# Reshaping a minibinder against a NifU-type protein

Target, the NIF system FeS cluster assembly NifU N-terminal domain-containing protein from Candidatus Paceibacterota (possibly a single domain of it): MSDFYQEALIAEYREPRNQGALVNPDIEHMETNSSCGDQVTITLKLSEDKKTIDDVKWSGKGCSVSQTSMSLLSDKLIGADLDLVKTWQKQDLLPFFGMEDIAAGREKCFTMGLMAVKKAIMNWENK

Starting minibinder, 64 residues: SSEEFKAVAKLFVKYQKEPSPEAVEKGKEILEAAEEDPELSEDDKIILRAAFIRVIDKYKEAQN

Structure prediction before any mutation:
Amino acid sequence: MSDFYQEALIAEYREPRNQGALVNPDIEHMETNSSCGDQVTITLKLSEDKKTIDDVKWSGKGCSVSQTSMSLLSDKLIGADLDLVKTWQKQDLLPFFGMEDIAAGREKCFTMGLMAVKKAIMNWENK
Amino acid sequence: SSEEFKAVAKLFVKYQKEPSPEAVEKGKEILEAAEEDPELSEDDKIILRAAFIRVIDKYKEAQN
Repeated sequence: MSDFYQEALIAEYREPRNQGALVNPDIEHMETNSSCGDQVTITLKLSEDKKTIDDVKWSGKGCSVSQTSMSLLSDKLIGADLDLVKTWQKQDLLPFFGMEDIAAGREKCFTMGLMAVKKAIMNWENK
Repeated sequence: SSEEFKAVAKLFVKYQKEPSPEAVEKGKEILEAAEEDPELSEDDKIILRAAFIRVIDKYKEAQN
């Protein structure tokens, strides 16, 4: 009982949403944060008209906040408009968590996934 | 902190597996109490909130 619960207690943290890598992505981007060693790799599949995200997979290593944030964000990315996603900021993520704010010391971890996705889209558009 | 985190997480995992209106209501009360618990770190609270959102998602899925 206790060992089972210790190994798998938090489904969201230990069973993240959309974790992995897409086989033939339209966009692939890896982001590293040299200050803490956090890393995220994001693969996106776009709609035929290239205006929306059809699928997303992500993987990486980082603090629990950054991974939890990326996990919830990944569900919200599916079906989202690329132009709209590029406008998202911290205040757009907070409702996904039912939160009104986050401690200043956790903000960079909280938004790392979003910033990586936005950079991936912008880099892809500049090719 | 570790024990309090595990206790709340255990309940939320149970509610995810057996979703109901009662599980959602009780989970909300538990999360509100956890938000004010000095034994829980800010990171713990963020993770527990995400786990509770999965309780809500599982409940909504069960209704379909």

The target site was largely helical, mixing hydrophobic residues such as Val65, Phe97 and Met99 with charged ones such as Glu12, Arg17 and Arg106. All structures and outcomes here were computed, and none came from an assay. Each variant carried swaps in the binder and was compared with the parent, the best design up to then.

## 1. p.Ile46Asn

Ile46 sat in binder helix 3, its contacts unknown because the starting design had no reliable placement on the target. The variant was predicted to bind more weakly than the parent. It too lacked a dependable pose, leaving the cause unclear.

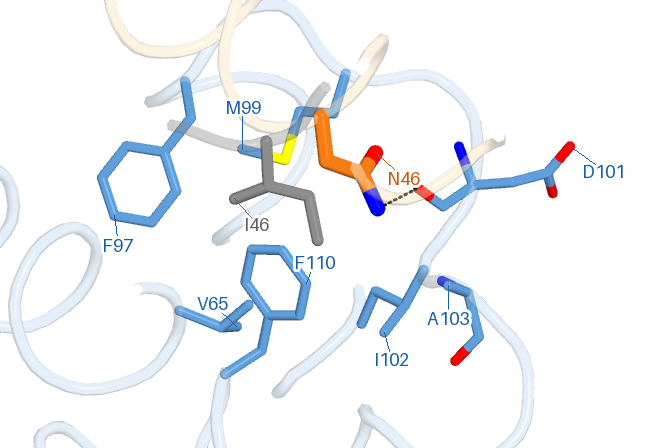
The p.Ile46Asn swap near target Val65, Met99 and Phe110, with the old side chain gray, the new one orange and target residues blue. Dashes in these pictures mark polar contacts in a single prediction; the text follows the consensus of the predictions, so the two can differ.

## 2. p.Ile46Leu, p.Arg54Lys

Neither helix 3 residue had known partners. Introducing these conservative swaps decreased predicted affinity. The pose stayed uncertain, so contacts offered no explanation.

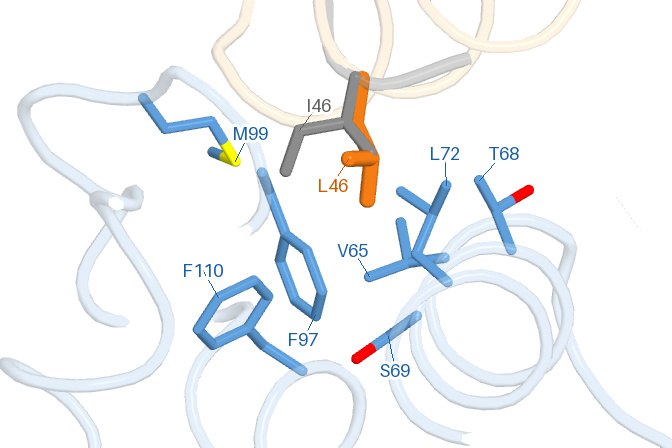
The p.Ile46Leu swap near target Val65, Leu72 and Phe97, with the old binder laid onto the new pose.

## 3. p.Phe5Ala, p.Lys10Gln, p.Arg54Gln

These swaps removed a ring and a charge from helix 1 and a charge from helix 3, all without established contacts. Modelled recognition of the target was poorer. Again no trustworthy pose emerged.

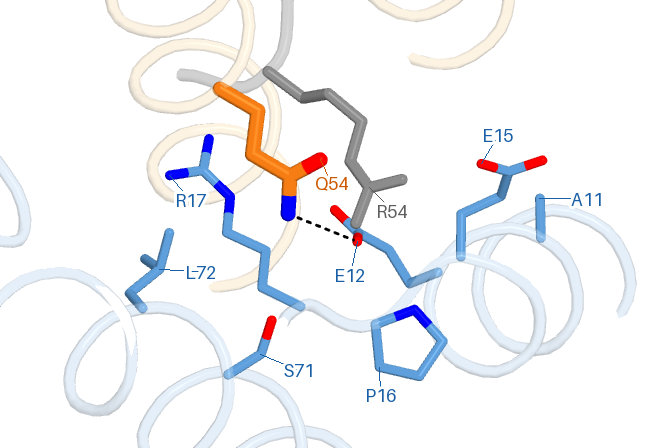
The p.Arg54Gln swap near target Glu12, Glu15 and Arg17.

## 4. p.Arg49His

Arg49, in helix 3, likewise had no assignable partners. The variant was expected to bind far more strongly and became the parent. The binder now settled on the target, with His49 hydrogen-bonding to the backbone of target Phe97 and resting against Phe97 and Met99. A compact polar ring probably suited this greasy patch better than a long, charged arginine.

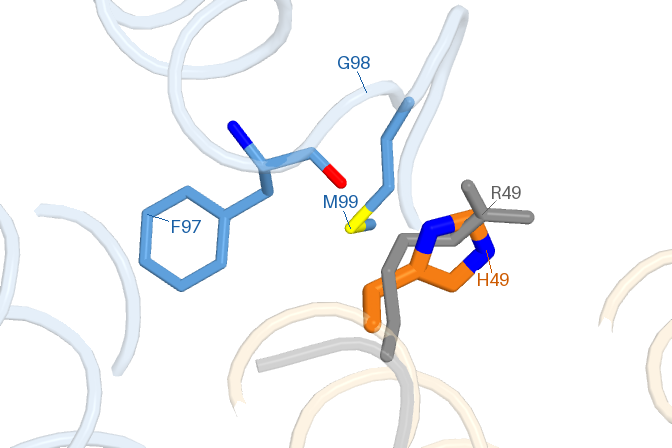
The p.Arg49His swap beside target Phe97, Gly98 and Met99.

## 5. p.Glu3Pro, p.Lys6Ala, p.Glu42Asp

In helix 1, Glu3 had no lasting contact and Lys6 lay against target Tyr5; in helix 3, Glu42 met target Ala103. Introducing the swaps increased predicted affinity, and all were carried forward. Pro3 and Ala6 made no steady contacts, while Asp42 kept Ala103. The contacts did not explain the gain or single out a swap.

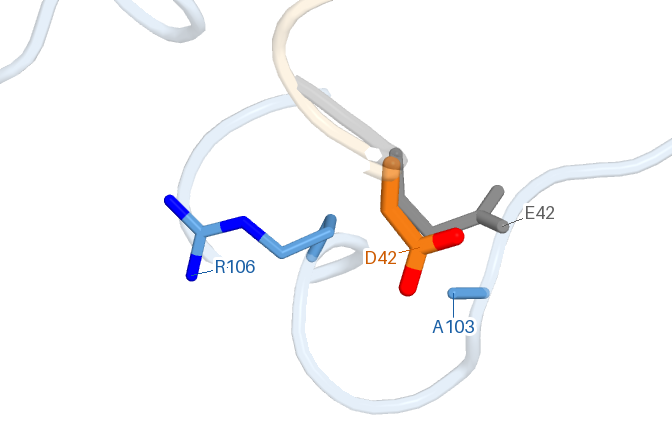
The p.Glu42Asp swap near target Ala103 and Arg106.

## 6. p.Ala9Tyr

Ala9, in helix 1, rested against target Ile10. In the variant, computed recognition was much poorer. Tyr9 still met Ile10 but found no new partner, suggesting little room for a ring.

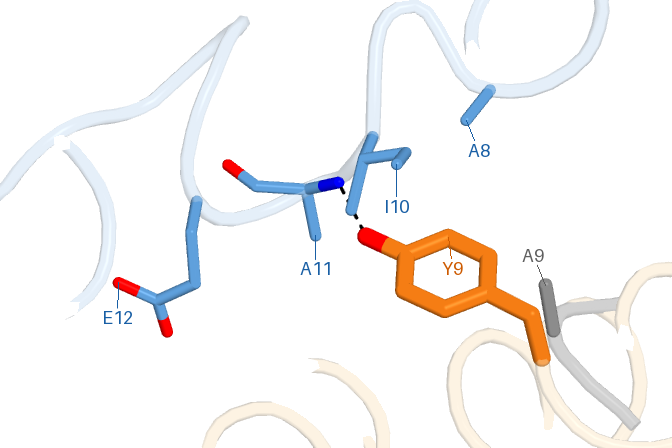
The p.Ala9Tyr swap near target Ala8, Ile10 and Glu12.

## 7. p.Ala6Lys, p.Ile46Val

Ala6 had no steady partner, whereas Ile46 nestled among target Val65, Met99, Ile102, Arg106 and Phe110. The variant was predicted to bind more weakly than the parent. Lys6 only grazed target Phe4 and Tyr5, and the shorter Val46 lost Arg106 but kept the hydrophobic cluster. Either swap could have been responsible.

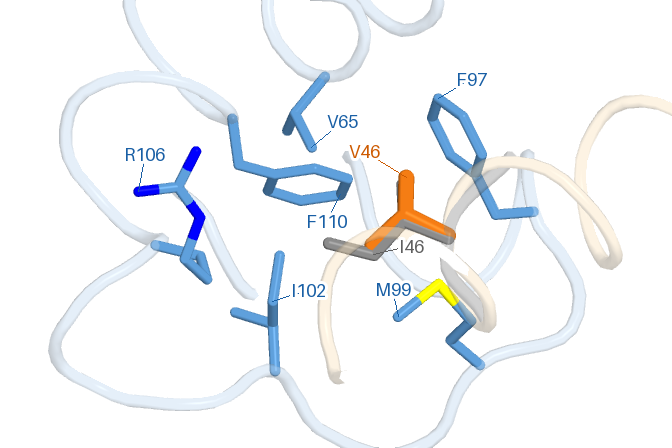
The p.Ile46Val swap among target Val65, Met99, Ile102 and Phe110.

## 8. p.Asp43Met

Asp43, in helix 3, touched target Val65 and formed a salt bridge with target Arg106. Introducing methionine sharply decreased predicted affinity. The pose became unreliable, plausibly because a neutral side chain could not pair with the arginine.

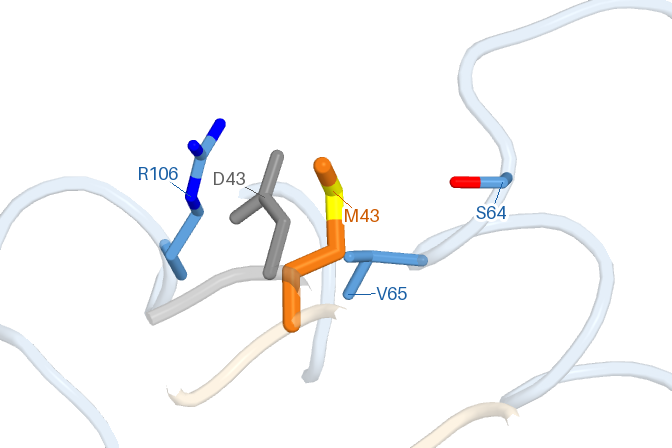
The p.Asp43Met swap near target Ser64, Val65 and Arg106.

## 9. p.Lys10Ala, p.Asp43Phe

Lys10 brushed target Leu9, and Asp43 paired with target Arg106. Modelled recognition was far poorer. No dependable placement remained; losing the carboxylate was the likelier cause, although Ala10 may have contributed.

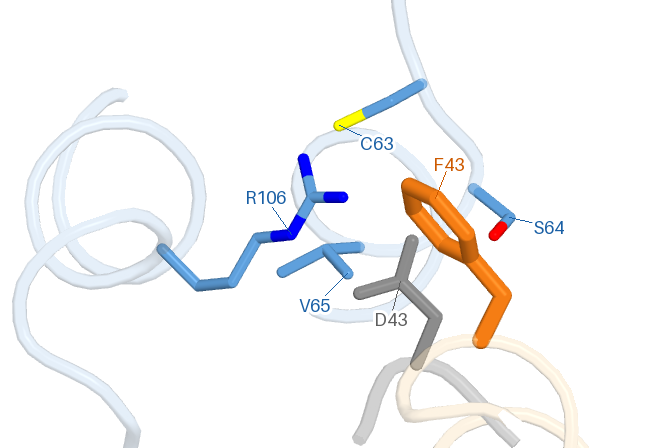
The p.Asp43Phe swap near target Cys63, Val65 and Arg106.

## 10. p.Ala6Lys, p.Asp42Glu, p.Ile46Val

Ala6 lacked a steady partner, Asp42 met target Ala103, and Ile46 occupied the hydrophobic cluster. Weaker binding than the parent's was expected. Lys6 skimmed target Gln6, Glu42 kept Ala103, and Val46 again lost target Arg106. This echoed variant 7 without separating Lys6 from Val46.

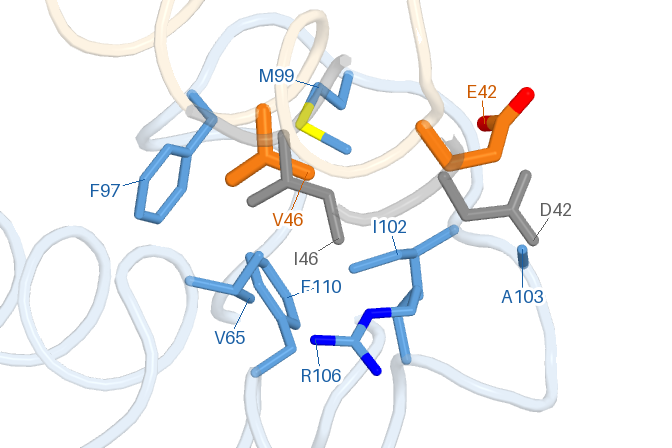
The p.Ile46Val and p.Asp42Glu swaps near target Val65, Ile102, Ala103 and Arg106.

## 11. p.Ala6Pro, p.Ala9His, p.Gln16Asn

Along helix 1, Ala6 had no regular contact, Ala9 met target Ile10, and Gln16 lightly touched target Ala11 and Glu12. Introducing the swaps greatly decreased predicted affinity.

The pose shifted: His9 lay against target Glu7, while Pro6 and Asn16 had no steady partners. Binder Phe5 and Val8 reached target Phe4, and binder Leu40 reached target Tyr5. A ring at position 9 may again have been too bulky, or proline may have distorted the helix.

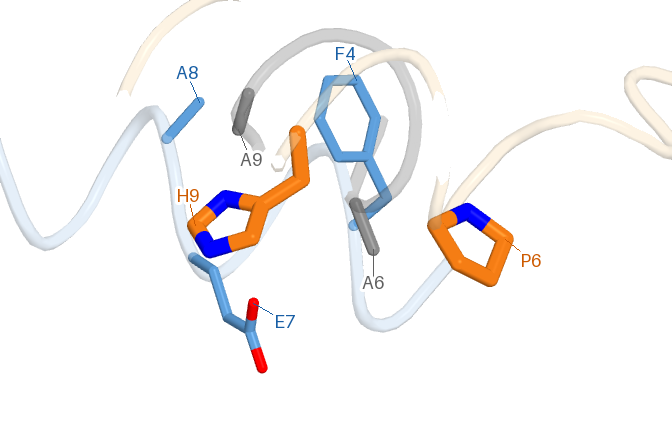
The p.Ala9His and p.Ala6Pro swaps near target Phe4, Glu7 and Ala8, with the old binder laid onto the new pose.

## 12. p.Ser2Gln, p.Asp43Gln, p.Ile47Phe

Ser2, in the N-terminal loop, had no steady contact; Asp43 paired with target Arg106, and Ile47 leaned on target Tyr13. Computed recognition was much poorer. The pose lost definition, consistent with position 43 needing charge beyond mere polarity, though the larger Phe47 was also suspect.

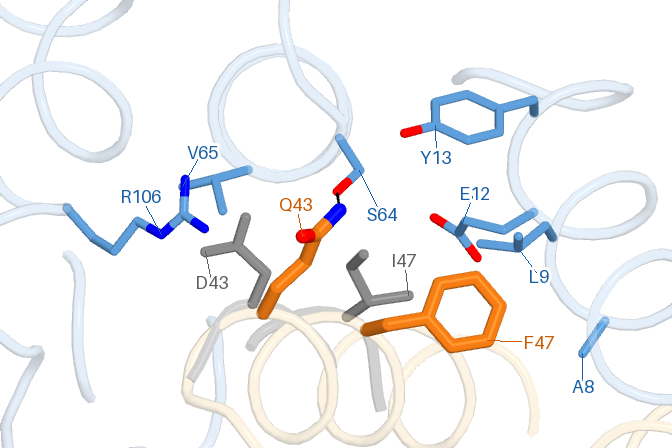
The p.Ile47Phe and p.Asp43Gln swaps near target Tyr13, Val65 and Arg106.

## 13. p.Phe5Trp, p.Ala50Pro, p.Arg54Glu

Phe5 touched target Ile10, and Ala50 touched target Phe97. Arg54 lay against target Ala11, formed a salt bridge with Glu12 and hydrogen-bonded to the Glu15 backbone, despite the nearby positive Arg17.

The variant was predicted to bind far more weakly. It had no credible pose. Glu54 could have repelled target Glu12 and Pro50 could have kinked helix 3, but neither was tested alone.

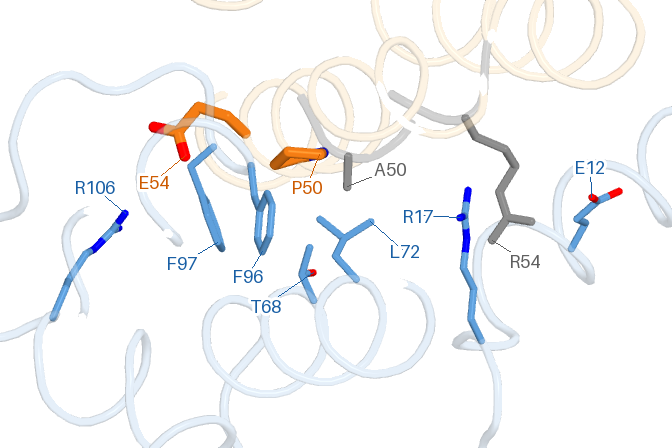
The p.Ala50Pro and p.Arg54Glu swaps near target Glu12, Arg17 and Phe97.

## 14. p.Ile47Phe, p.Ala51Lys, p.Arg54Lys

Ile47 contacted target Tyr13, Ala51 grazed target Glu12, and Arg54 engaged Glu12 and the Glu15 backbone. Introducing the swaps steeply decreased predicted affinity. Placement was uncertain even with a positive charge retained at 54. Lysine may not have matched arginine's hydrogen bonding, or the larger residues at 47 and 51 may have crowded the interface.

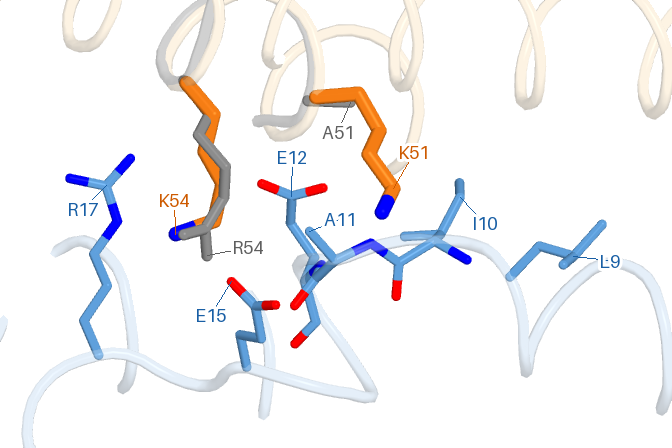
The p.Arg54Lys and p.Ala51Lys swaps near target Glu12, Glu15 and Arg17, with the variant laid onto the earlier design's pose.

## 15. p.Leu11Lys, p.Ile46Val

Leu11, in helix 1, had no steady target contact, and Ile46 sat in the hydrophobic cluster. Modelled recognition was better, and this variant became the parent.

Lys11 made no steady contact, and Val46 again gave up target Arg106. Binder Phe5 and Ala6 now met target Glu7, as did Ser1 through a backbone hydrogen bond, while binder Ile53 lost target Phe96. Lys11 may have helped indirectly by reseating helix 1. Both earlier Val46 variants had also carried Lys6, so valine's own effect remained unresolved.

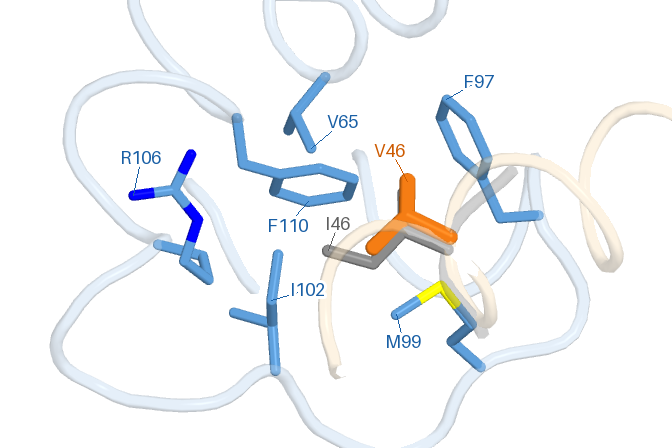
The p.Ile46Val swap among target Val65, Met99, Ile102 and Phe110.

## 16. p.Gln16Arg, p.Ile47Met, p.Ile53Lys

Gln16 hydrogen-bonded to target Glu12, Ile47 fitted against target Tyr13, Ser64 and Thr68, and Ile53 covered target Leu72 and Phe97. Far weaker binding than the parent's was expected. The pose became unreliable; placing charged Lys53 on a hydrophobic patch was one plausible cause among the three swaps.

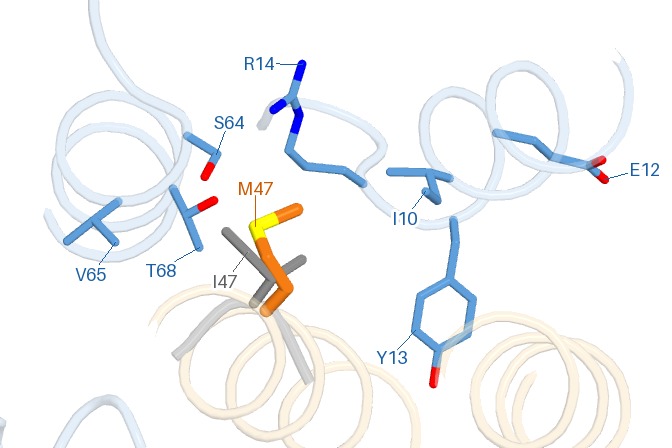
The p.Ile47Met swap near target Tyr13, Ser64 and Thr68.

## What the predictions favored

Variant 15 was the best overall, with a confidently modelled interface and far better predicted binding than the start. It carried p.Glu3Pro, p.Lys6Ala, p.Leu11Lys, p.Glu42Asp, p.Ile46Val and p.Arg49His.

Final sequence: SSPEFAAVAKKFVKYQKEPSPEAVEKGKEILEAAEEDPELSDDDKVILHAAFIRVIDKYKEAQN

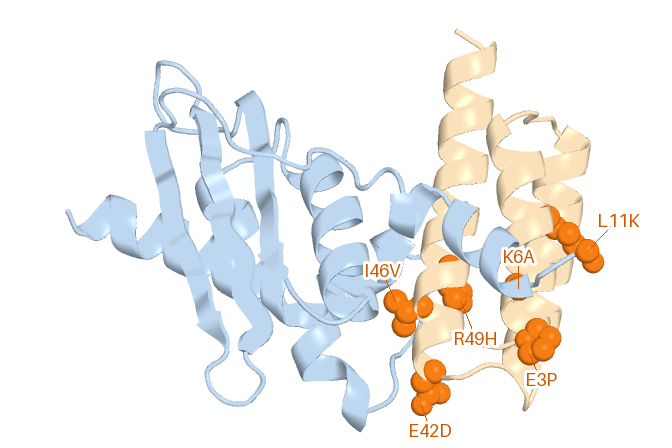
The whole final complex, with the target pale blue, the binder pale orange and side chains that differ from the start as orange spheres.

Binder helix 3 carried most of the interface. Single swaps gave the clearest support to histidine at 49, against target Phe97 and Met99, and aspartate at 43, opposite target Arg106. Combined swaps and contacts also favored a branched hydrophobic residue at 46 in the target's Val65–Phe110 cluster, isoleucines at 47 and 53, alanines at 50 and 51, and arginine at 54 facing target Glu12. In helix 1, the predictions preferred alanine at 9 and, less certainly, at 6.

They argued against neutralizing position 43 or putting a ring at 9 and, more tentatively, against enlarging 47, charging 53, replacing Arg54 or placing proline within a helix past its first turn.